# Antibody mutations at the lectin domain of GalNAc transferase 10

The target is the ricin B-type lectin domain of human polypeptide N-acetylgalactosaminyltransferase 10.

Target sequence: AAWGEIRNVGTGLCADTKHGALGSPLRLEGCVRGRGEAAWNNMQVFTFTWREDIRPGDPQHTKKFCFDAISHTSPVTLYDCHSMKGNQLWKYRKDKTLYHPVSGSCMDCSESDHRIFMNTCNPSSLTQQWLFE

Starting Fv, with heavy chain (HC) and light chain (LC) each numbered sequentially: VH: QVQLVQSGAEVKKPGSSVKVSCKASGGNFRGSSIHWVRQAPGQGLEWMGIIIIAHGTAYYNQRFKGRVTITADESTSTAYMELSSLRSEDTAVYYCARMTLDYYYDEDSNVWGQGTLVTVSS VL: DIVMTQTPLSLSVTPGQPASISCRSSQSLLHSEGDTILHWYLQKPGQSPQLLIYEASNRFSGVPDRFSGSGSGTDFTLKISRVEAEDVGVYYCMQSLETPPTFGQGTKLEIK

Backbone model:
């Protein structure tokens, strides 16, 4: 399984939990890898698990929360991991999209308001291309 | 300490429905998931489904296709399982539980209710 | 659905003697990252099931070290090194690799 930061190709920014509570949306923030290991490990490290869900933390210290999308236009939020696929199932495709089968949509973002949200898949869109490193 | 307390035993006729309650105390109800598992007399355990409380979404074992509905009420910290079109084969003890399926095997995430006997007889 | 098969279905053991319970799955329970998603539960008489062993070999909190689990792939074993009176009940293996999670038929342990 891949783990590390989830960096957006179009913006150069990273997915970030912002110490958010259950139900809080993911944010798009400046990548902190190499600036302070504590910030990276606490807010911008994620694991794409063998169940194909995405969890904050490295493989040995993953949190109980999973990336979750309710609809084809919703924010991407953190909810309790249920291990039943559904809204927490993601496919990292060769076109670098994070595809969400149950909604048929892809993870997208907006730099101006720091949002990460679901949108109609467009593999040519650089804001829908993510590097998982 | 998380505790799960279920409603009392019920006797039902074939073709009717039953709704079993599961009241949680301790811990964070909204931040949890509740599973339902049944056990026919003298038989093994059968997973029925799960509800993710904060999300309100439930997932079901397909063998109960359309007969089971799992819900929750955050204001009373209570989960519910309703089984419709009852048959004699549905006679069982029904458990609610917090169960860890992977990763985090802690005490608060591995707690079972006391069970509710549902008897279906003509 | 992954079918879980336990043997024996019933076991009578003299106190202080070892016991061994087998569980076989219809397909491998090893996921791509090397862990085995197989668990063991004990249901004591009149009680709800309780977790004993998770991921094939890890004892759950508070479980005595006389309980041990082993195996990988499709063959798994729960061992009790010295059976005590409090160990009476029905033992279940359970897989949670795939949905729905499924249990074995159970193995009833009794004291001779």
């Amino acid at each position: 399984a891949a783990w590390g930061e989830i960096r957006n190709v179009g913006t150069g920014l990273c997915a970030d939990t912002k110490h958010g509570a259950l139900g809080s949306p993911l944010r798009l923030e400046g990548c902190v890898r190499g600036r302070g290991e504590a910030a990276w490990n606490n807010m911008q490290v994620f694991t794409f698990t063998w169940r194909e869900d995405i969890r904050p933390g490295d493989p040995q210290h993953t949190k109980k929360f999973c990336f979750d999308a309710i609809s084809h236009t919703s924010p991407v939020t953190l909810y309790d991991c249920h291990s039943m696929k559904g809204n927490q199932l993601w496919k990292y495709r060769k076109d670098k999209t994070l595809y969400h089968p149950v909604s048929g949509s892809c993870m997208d973002c907006s730099e101006s308001d720091h949002r990460i949200f679901m949108n109609t898949c467009n593999p040519s869109s650089l804001t829908q291309q993510w590097l998982f490193e | 300490q998380v505790q799960l307390v279920q409603s009392g035993a019920e006797v039902k006729k074939p073709g009717s429905s039953v709704k079993v309650s599961c009241k949680a105390s301790g811990g964070n109800f909204r931040g949890s998931s509740i599973h339902w598992v049944r056990q026919a007399p003298g038989q093994g355990l059968e997973w029925m489904g799960i509800i993710i409380i904060a999300h309100g979404t439930a997932y079901y074992n397909q063998r109960f296709k359309g007969r089971v509905t799992i819900t929750a009420d955050e204001s009373t910290s209570t989960a519910y399982m309703e089984l419709s079109s009852l048959r004699s084969e549905d006679t069982a003890v029904y458990y609610c539980a917090r169960m860890t399926l992977d990763y985090y095997y802690d005490e608060d995430s591995n707690v079972w209710g006391q069970g509710t006997l549902v008897t279906v007889s003509s | 659905d992954i079918v879980m098969t336990q043997t024996p279905l019933s076991l009578s053991v003299t106190p202080g003697q070892p016991a061994s319970i087998s569980c076989r799955s219809s397909q491998s329970l090893l996921h791509s990252e090397g862990d085995t998603i197989l668990h063991w539960y004990l249901q004591k008489p009149g009680q709800s099931p309780q977790l004993l062993i998770y991921e094939a070999s890890n004892r759950f909190s508070g479980v005595p070290d006389r309980f041990s689990g082993s195996g990988s792939g499709t063959d798994f074993t729960l061992k009790i090194s010295r059976v005590e009176a409090e160990d009476v009940g029905v033992y279940y293996c359970m897989q949670s690799l795939e949905t729905p999670p499924t249990f074995g038929q159970g193995t009833k342990l009794e004291i001779k």

All structures and outcomes here come from computation rather than measurement.

## CDR-H2, CDR-H3 and the LC loops

For binding to the target, HC A54→Y + LC H31→S + LC S32→D is predicted to be inconsequential. HC A54 touches only target Y79, whereas tyrosine also reaches I70 and hydrogen-bonds to D68. However, HC H55 loses its equivalent contacts, and LC S31 lacks the histidine's hydrogen bond to target W50. Gains and losses may cancel, and the starting Fv remains the working design.

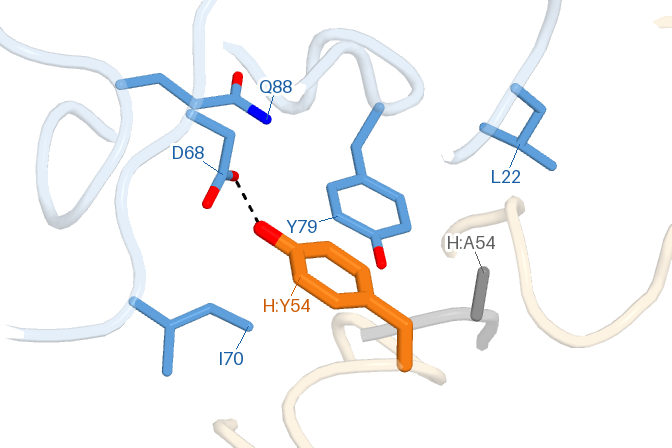
HC A54→Y near target D68, I70 and Y79, with the old side chain gray, the new one orange and target residues blue. Only one of the repeated predictions is pictured each time, with dashes for its possible hydrogen bonds; a bond that most other predictions lack is treated as absent in the text.

HC Y104→Q + LC T99→F makes little difference to predicted binding. Glutamine keeps the hydrogen bond to the target T62 backbone but gives up the ring's packing against K63 and K64. In CDR-L3, phenylalanine rests on target M84, which threonine only grazes. Neither mutation is kept.

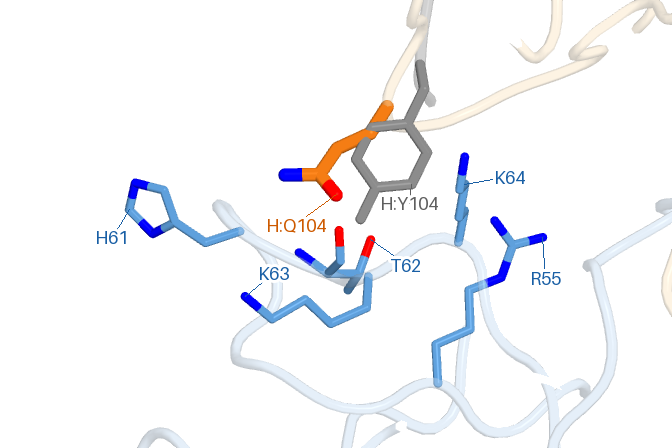
HC Y104→Q beside target T62, K63 and K64.

With HC L101→Y + LC S96→E, predicted binding is greatly weakened relative to the working design. HC L101 ordinarily lies against target S83, and the LC S96 backbone hydrogen-bonds to target R51. Larger side chains may crowd these sites, but the mutant cannot be placed reliably, so its contacts are unknown.

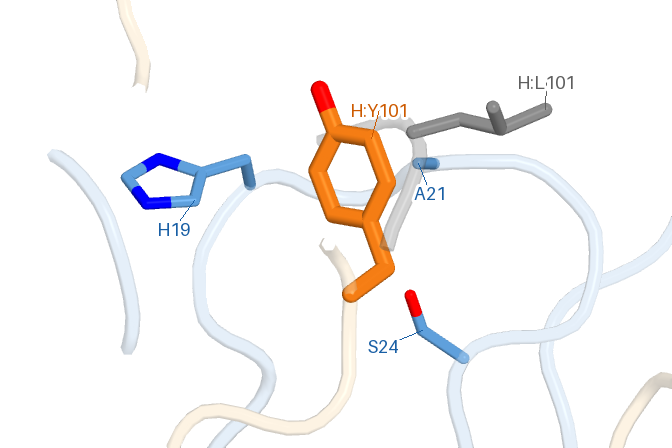
HC L101→Y near target H19, A21 and S24, with the old binder overlaid on the new pose.

The computed effect of HC Y59→K + LC H31→L is strongly unfavorable. Two rings disappear: the tyrosine against target M84 and the histidine that packs and hydrogen-bonds with target W50. No dependable complex emerges, and either loss could be responsible.

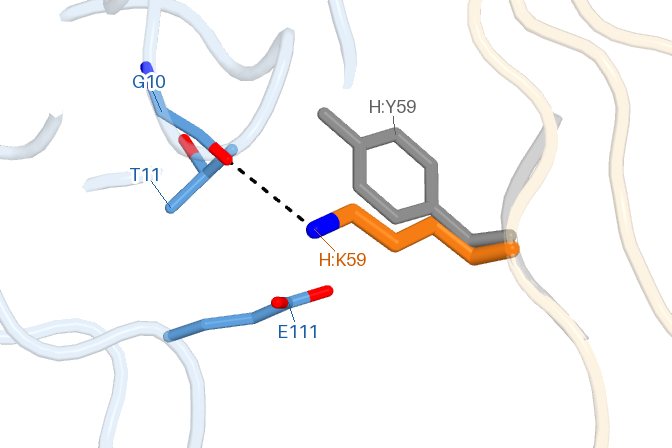
HC Y59→K near target G10, T11 and E111, with the old binder overlaid on the new pose.

Next to the working design, the HC Y59→Q + LC H31→M + LC L97→W mutant is predicted to bind far worse. It removes the same two rings and enlarges a leucine that touches target W50. Its binding geometry is uncertain, so disrupted packing around target M84 and W50 is only a possible cause.

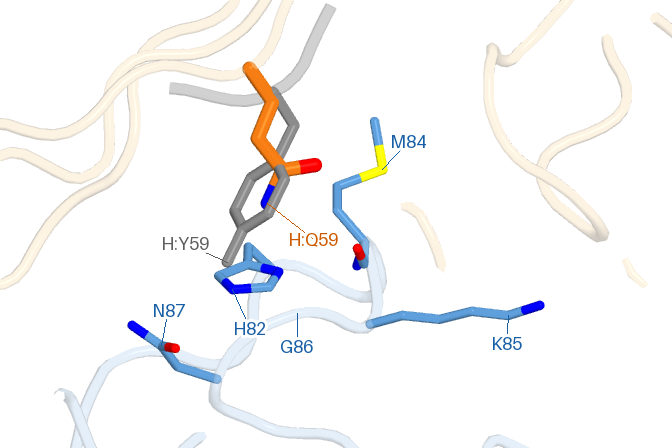
HC Y59→Q beside target H82, M84 and N87.

Following HC R30→W + LC H31→M, the modelled complex is much less stable. HC R30 has no consistent target contact to lose, and the mutant's placement is unreliable. Every mutant with leucine or methionine at LC 31 fares badly, suggesting that a polar residue suits this edge of target W50, although neither substitution is tested alone.

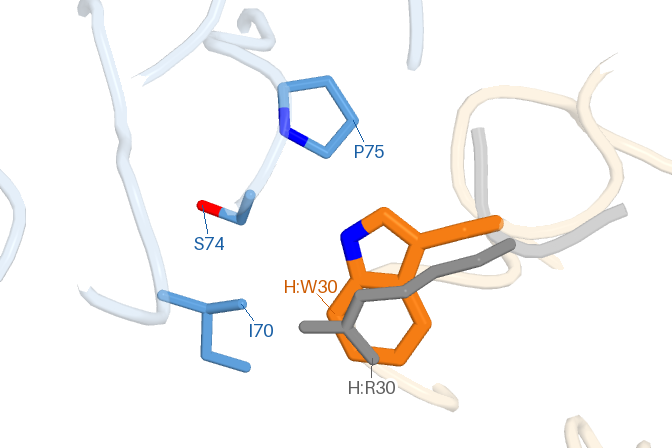
HC R30→W near target I70, S74 and P75, with the old binder overlaid on the new pose.

For predicted binding, HC Y103→G + LC H31→N + LC I37→L is highly beneficial. Glycine gives up most of the tyrosine's contact with target T49 and R55, while both new LC residues still lie against target W50. Elsewhere, HC S33 gains packing and a backbone hydrogen bond with target D80, and HC I50 reaches target H82. A smaller, more flexible CDR-H3 may let the HC settle differently, but no single mutation can be credited. All three enter the working design.

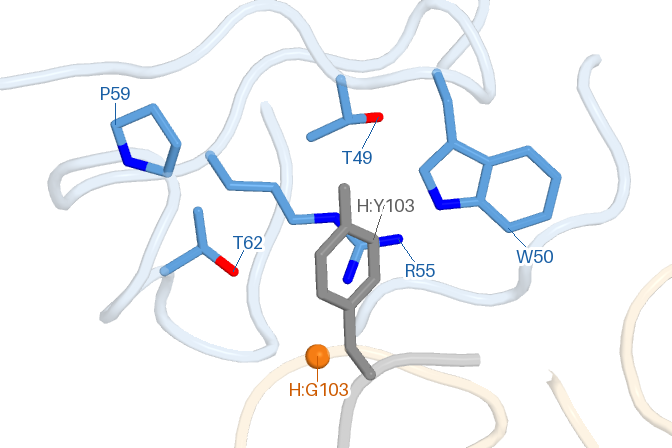
HC Y103→G beside target T49, W50 and R55.

## The HC around target L22, K64 and D80

HC G31→L + HC L101→N amounts to a large loss in predicted binding. In the working design, HC G31 forms a backbone-to-backbone hydrogen bond with target D80, and HC L101 touches target S83. Leucine might disturb that close backbone approach, while asparagine offers less nonpolar surface. Without a trustworthy model of the mutant complex, both explanations are tentative.

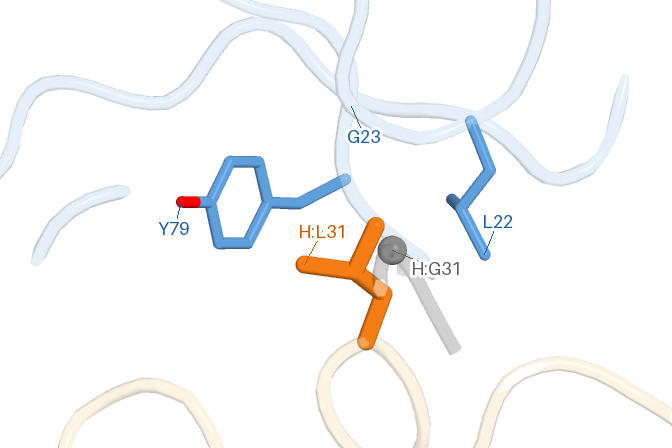
HC G31→L beside target L22, G23 and Y79.

With HC S109→E + LC L37→I, computed binding is sharply weakened. Glutamate turns a marginal contact with target K64 into a salt bridge, but also sits near the negative charge of target D80. HC G31 loses its hydrogen bond to that aspartate, and HC S33 its packing. Repulsion may outweigh the new bridge, although the restored LC isoleucine, still against target W50, could also contribute.

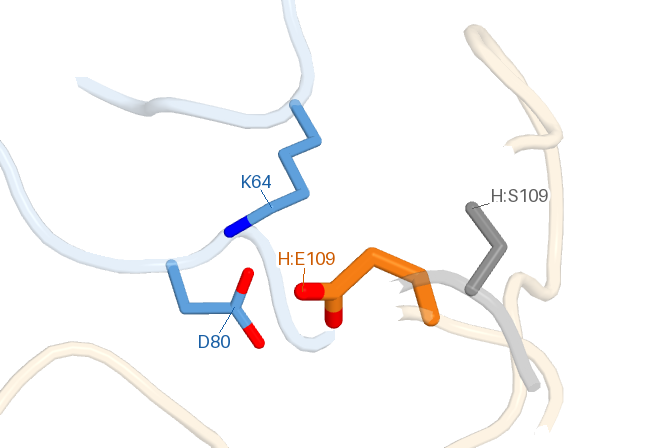
HC S109→E beside target K64 and D80.

The predicted effect of HC S32→M is slightly favorable. Like serine, methionine at this CDR-H1 position only brushes target L22 and D80. HC H55 gains contact with target N87, while HC S33 loses contacts with target D80 and HC I52 leaves target Y79. These shifts do not clearly explain the gain, but the mutation is carried forward.

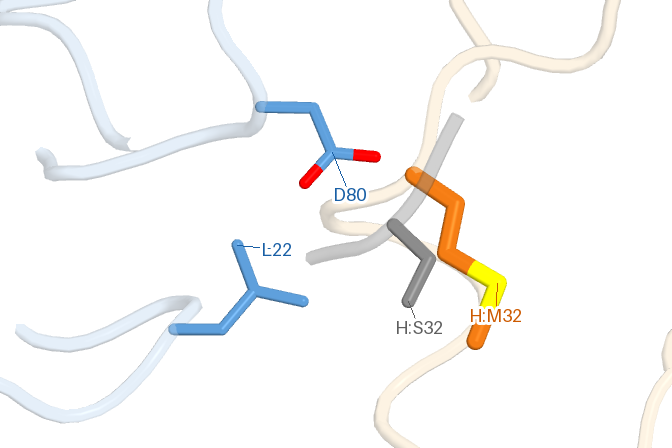
HC S32→M beside target L22 and D80.

Compared with this working design, the HC M32→R + HC T100→Y mutant is expected to bind worse. Both positions previously make only glancing contact. Arginine now packs against target L22 and forms a salt bridge with D80, and tyrosine lies against target K64. However, HC N28, I50 and H55 lose packing with target L22, M84 and N87, respectively, so the new contacts may come at the expense of the wider fit.

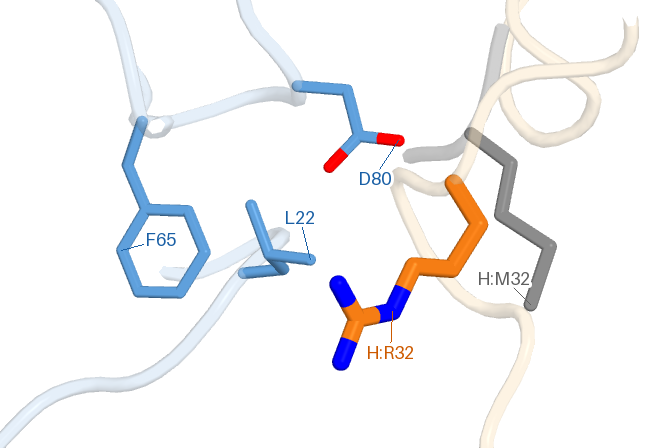
HC M32→R beside target L22, F65 and D80.

## The LC at target W50 and R51

Following LC S96→Q, the complex is predicted to be far less stable. The hydrogen bond to target R51 survives, as it uses the CDR-L3 backbone, but HC W47 and I50 both lose contact with target M84. The longer side chain may shift how the Fv sits. A preference for a small residue would also fit the earlier mutant with glutamate here.

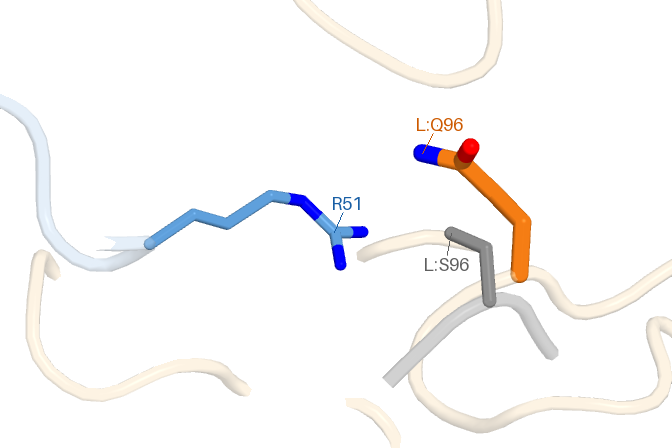
LC S96→Q beside target R51.

For modelled binding, LC N31→S is inconsequential. Serine lies against target W50 as asparagine does, and nearby LC E33 gains contact with target A1. Either small polar side chain appears adequate, and the working design retains asparagine.

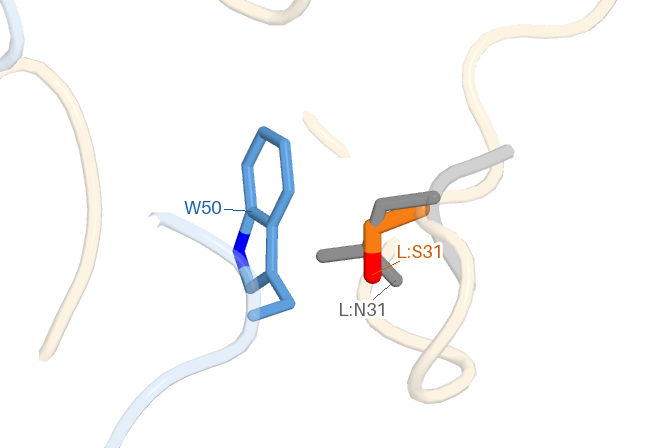
LC N31→S beside target W50.

## The HC along target Y79 to H82

HC I52→N is a loss for predicted binding. This CDR-H2 position keeps its packing against target H82 and adds a hydrogen bond to it, while HC L101 loses contact with target S83. The bond may not repay the cost of stripping water from an amide where a hydrophobic side chain already fits.

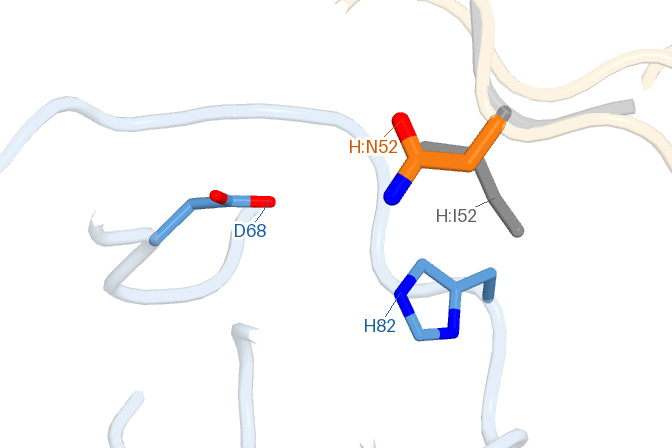
HC I52→N beside target D68 and H82.

With HC S33→N + HC G56→N + LC N31→S, predicted binding falls far below that of the working design. HC N33 keeps the backbone bond to target D80, adds hydrogen bonds to the D80 and C81 backbones and touches H82. HC 56 has no consistent contact before or after. Meanwhile, HC L101 leaves target S83, and HC D102 loses its hydrogen bond to target W50. Since LC N31→S is neutral alone, the HC mutations are the likelier cause, perhaps by displacing CDR-H3.

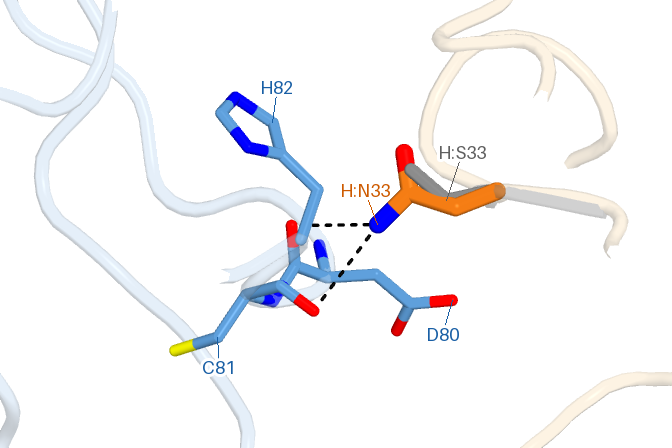
HC S33→N beside target D80, C81 and H82.

The computed effect of HC A54→V + LC T36→S is slightly favorable. Valine keeps alanine's contact with target Y79 and extends to I70, a suitable hydrophobic partner. Unlike in the earlier tyrosine mutant, HC H55 still hydrogen-bonds to target D68. LC 36 has no consistent target contact in either form, so valine is the more plausible contributor, though it is not tested alone. Both mutations are kept.

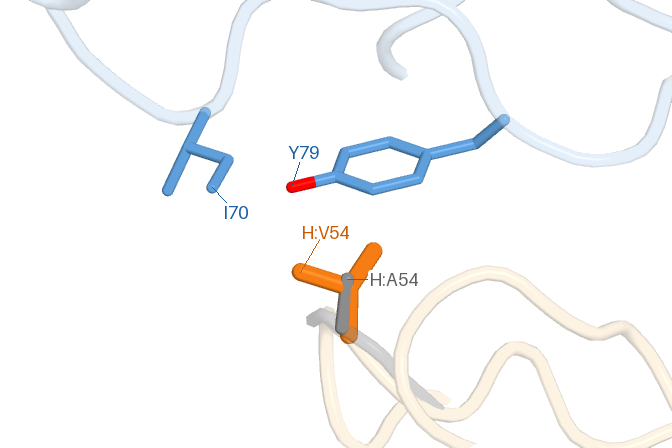
HC A54→V beside target I70 and Y79.

## The whole interface

The best design overall carries HC S32→M + HC A54→V + HC Y103→G + LC H31→N + LC T36→S + LC I37→L. Its interface is modelled with confidence, and it is predicted to bind far better than the starting Fv.

Final sequence: VH: QVQLVQSGAEVKKPGSSVKVSCKASGGNFRGMSIHWVRQAPGQGLEWMGIIIIVHGTAYYNQRFKGRVTITADESTSTAYMELSSLRSEDTAVYYCARMTLDGYYDEDSNVWGQGTLVTVSS VL: DIVMTQTPLSLSVTPGQPASISCRSSQSLLNSEGDSLLHWYLQKPGQSPQLLIYEASNRFSGVPDRFSGSGSGTDFTLKISRVEAEDVGVYYCMQSLETPPTFGQGTKLEIK

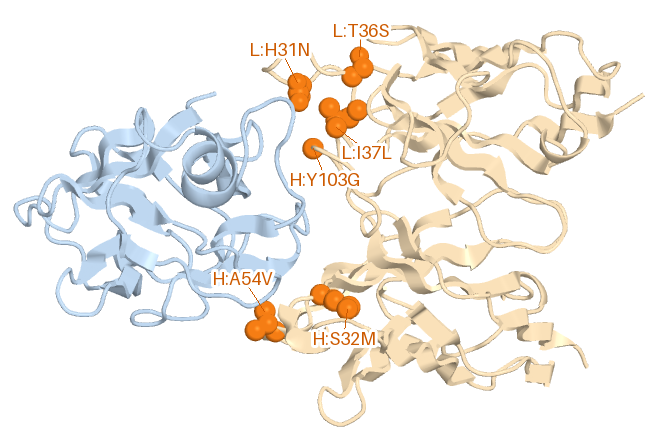
The final complex, with the target pale blue, the binder pale orange and side chains that differ from the start as orange spheres.

The predictions favor nonpolar packing over two target regions. Around target W50, they favor leucines at LC 37 and 97, with a small polar residue at LC 31. Across target I70, Y79, H82 and M84, they favor aliphatic residues at HC 50, 52 and 54, alongside aromatic HC W47 and Y59.

Polar contacts complete the modelled interface. Acidic HC D102 pairs with target R51 and R55, HC D106 with target K64, and basic HC R98 with target D80. HC H55 hydrogen-bonds to target D68. Small residues at HC 31, HC 33 and LC 96 bond through their backbones, and the favored CDR-H3 has glycine at HC 103 while keeping HC L101 against target S83.

The predictions argue against a long side chain at LC 96 and asparagine at HC 52. Less certainly, because the mutations occur in combination, they disfavor replacing HC Y59 or L101, placing leucine or methionine at LC 31, and bringing an acid near target D80. An added hydrogen bond or salt bridge does not ensure better predicted binding when existing packing is lost.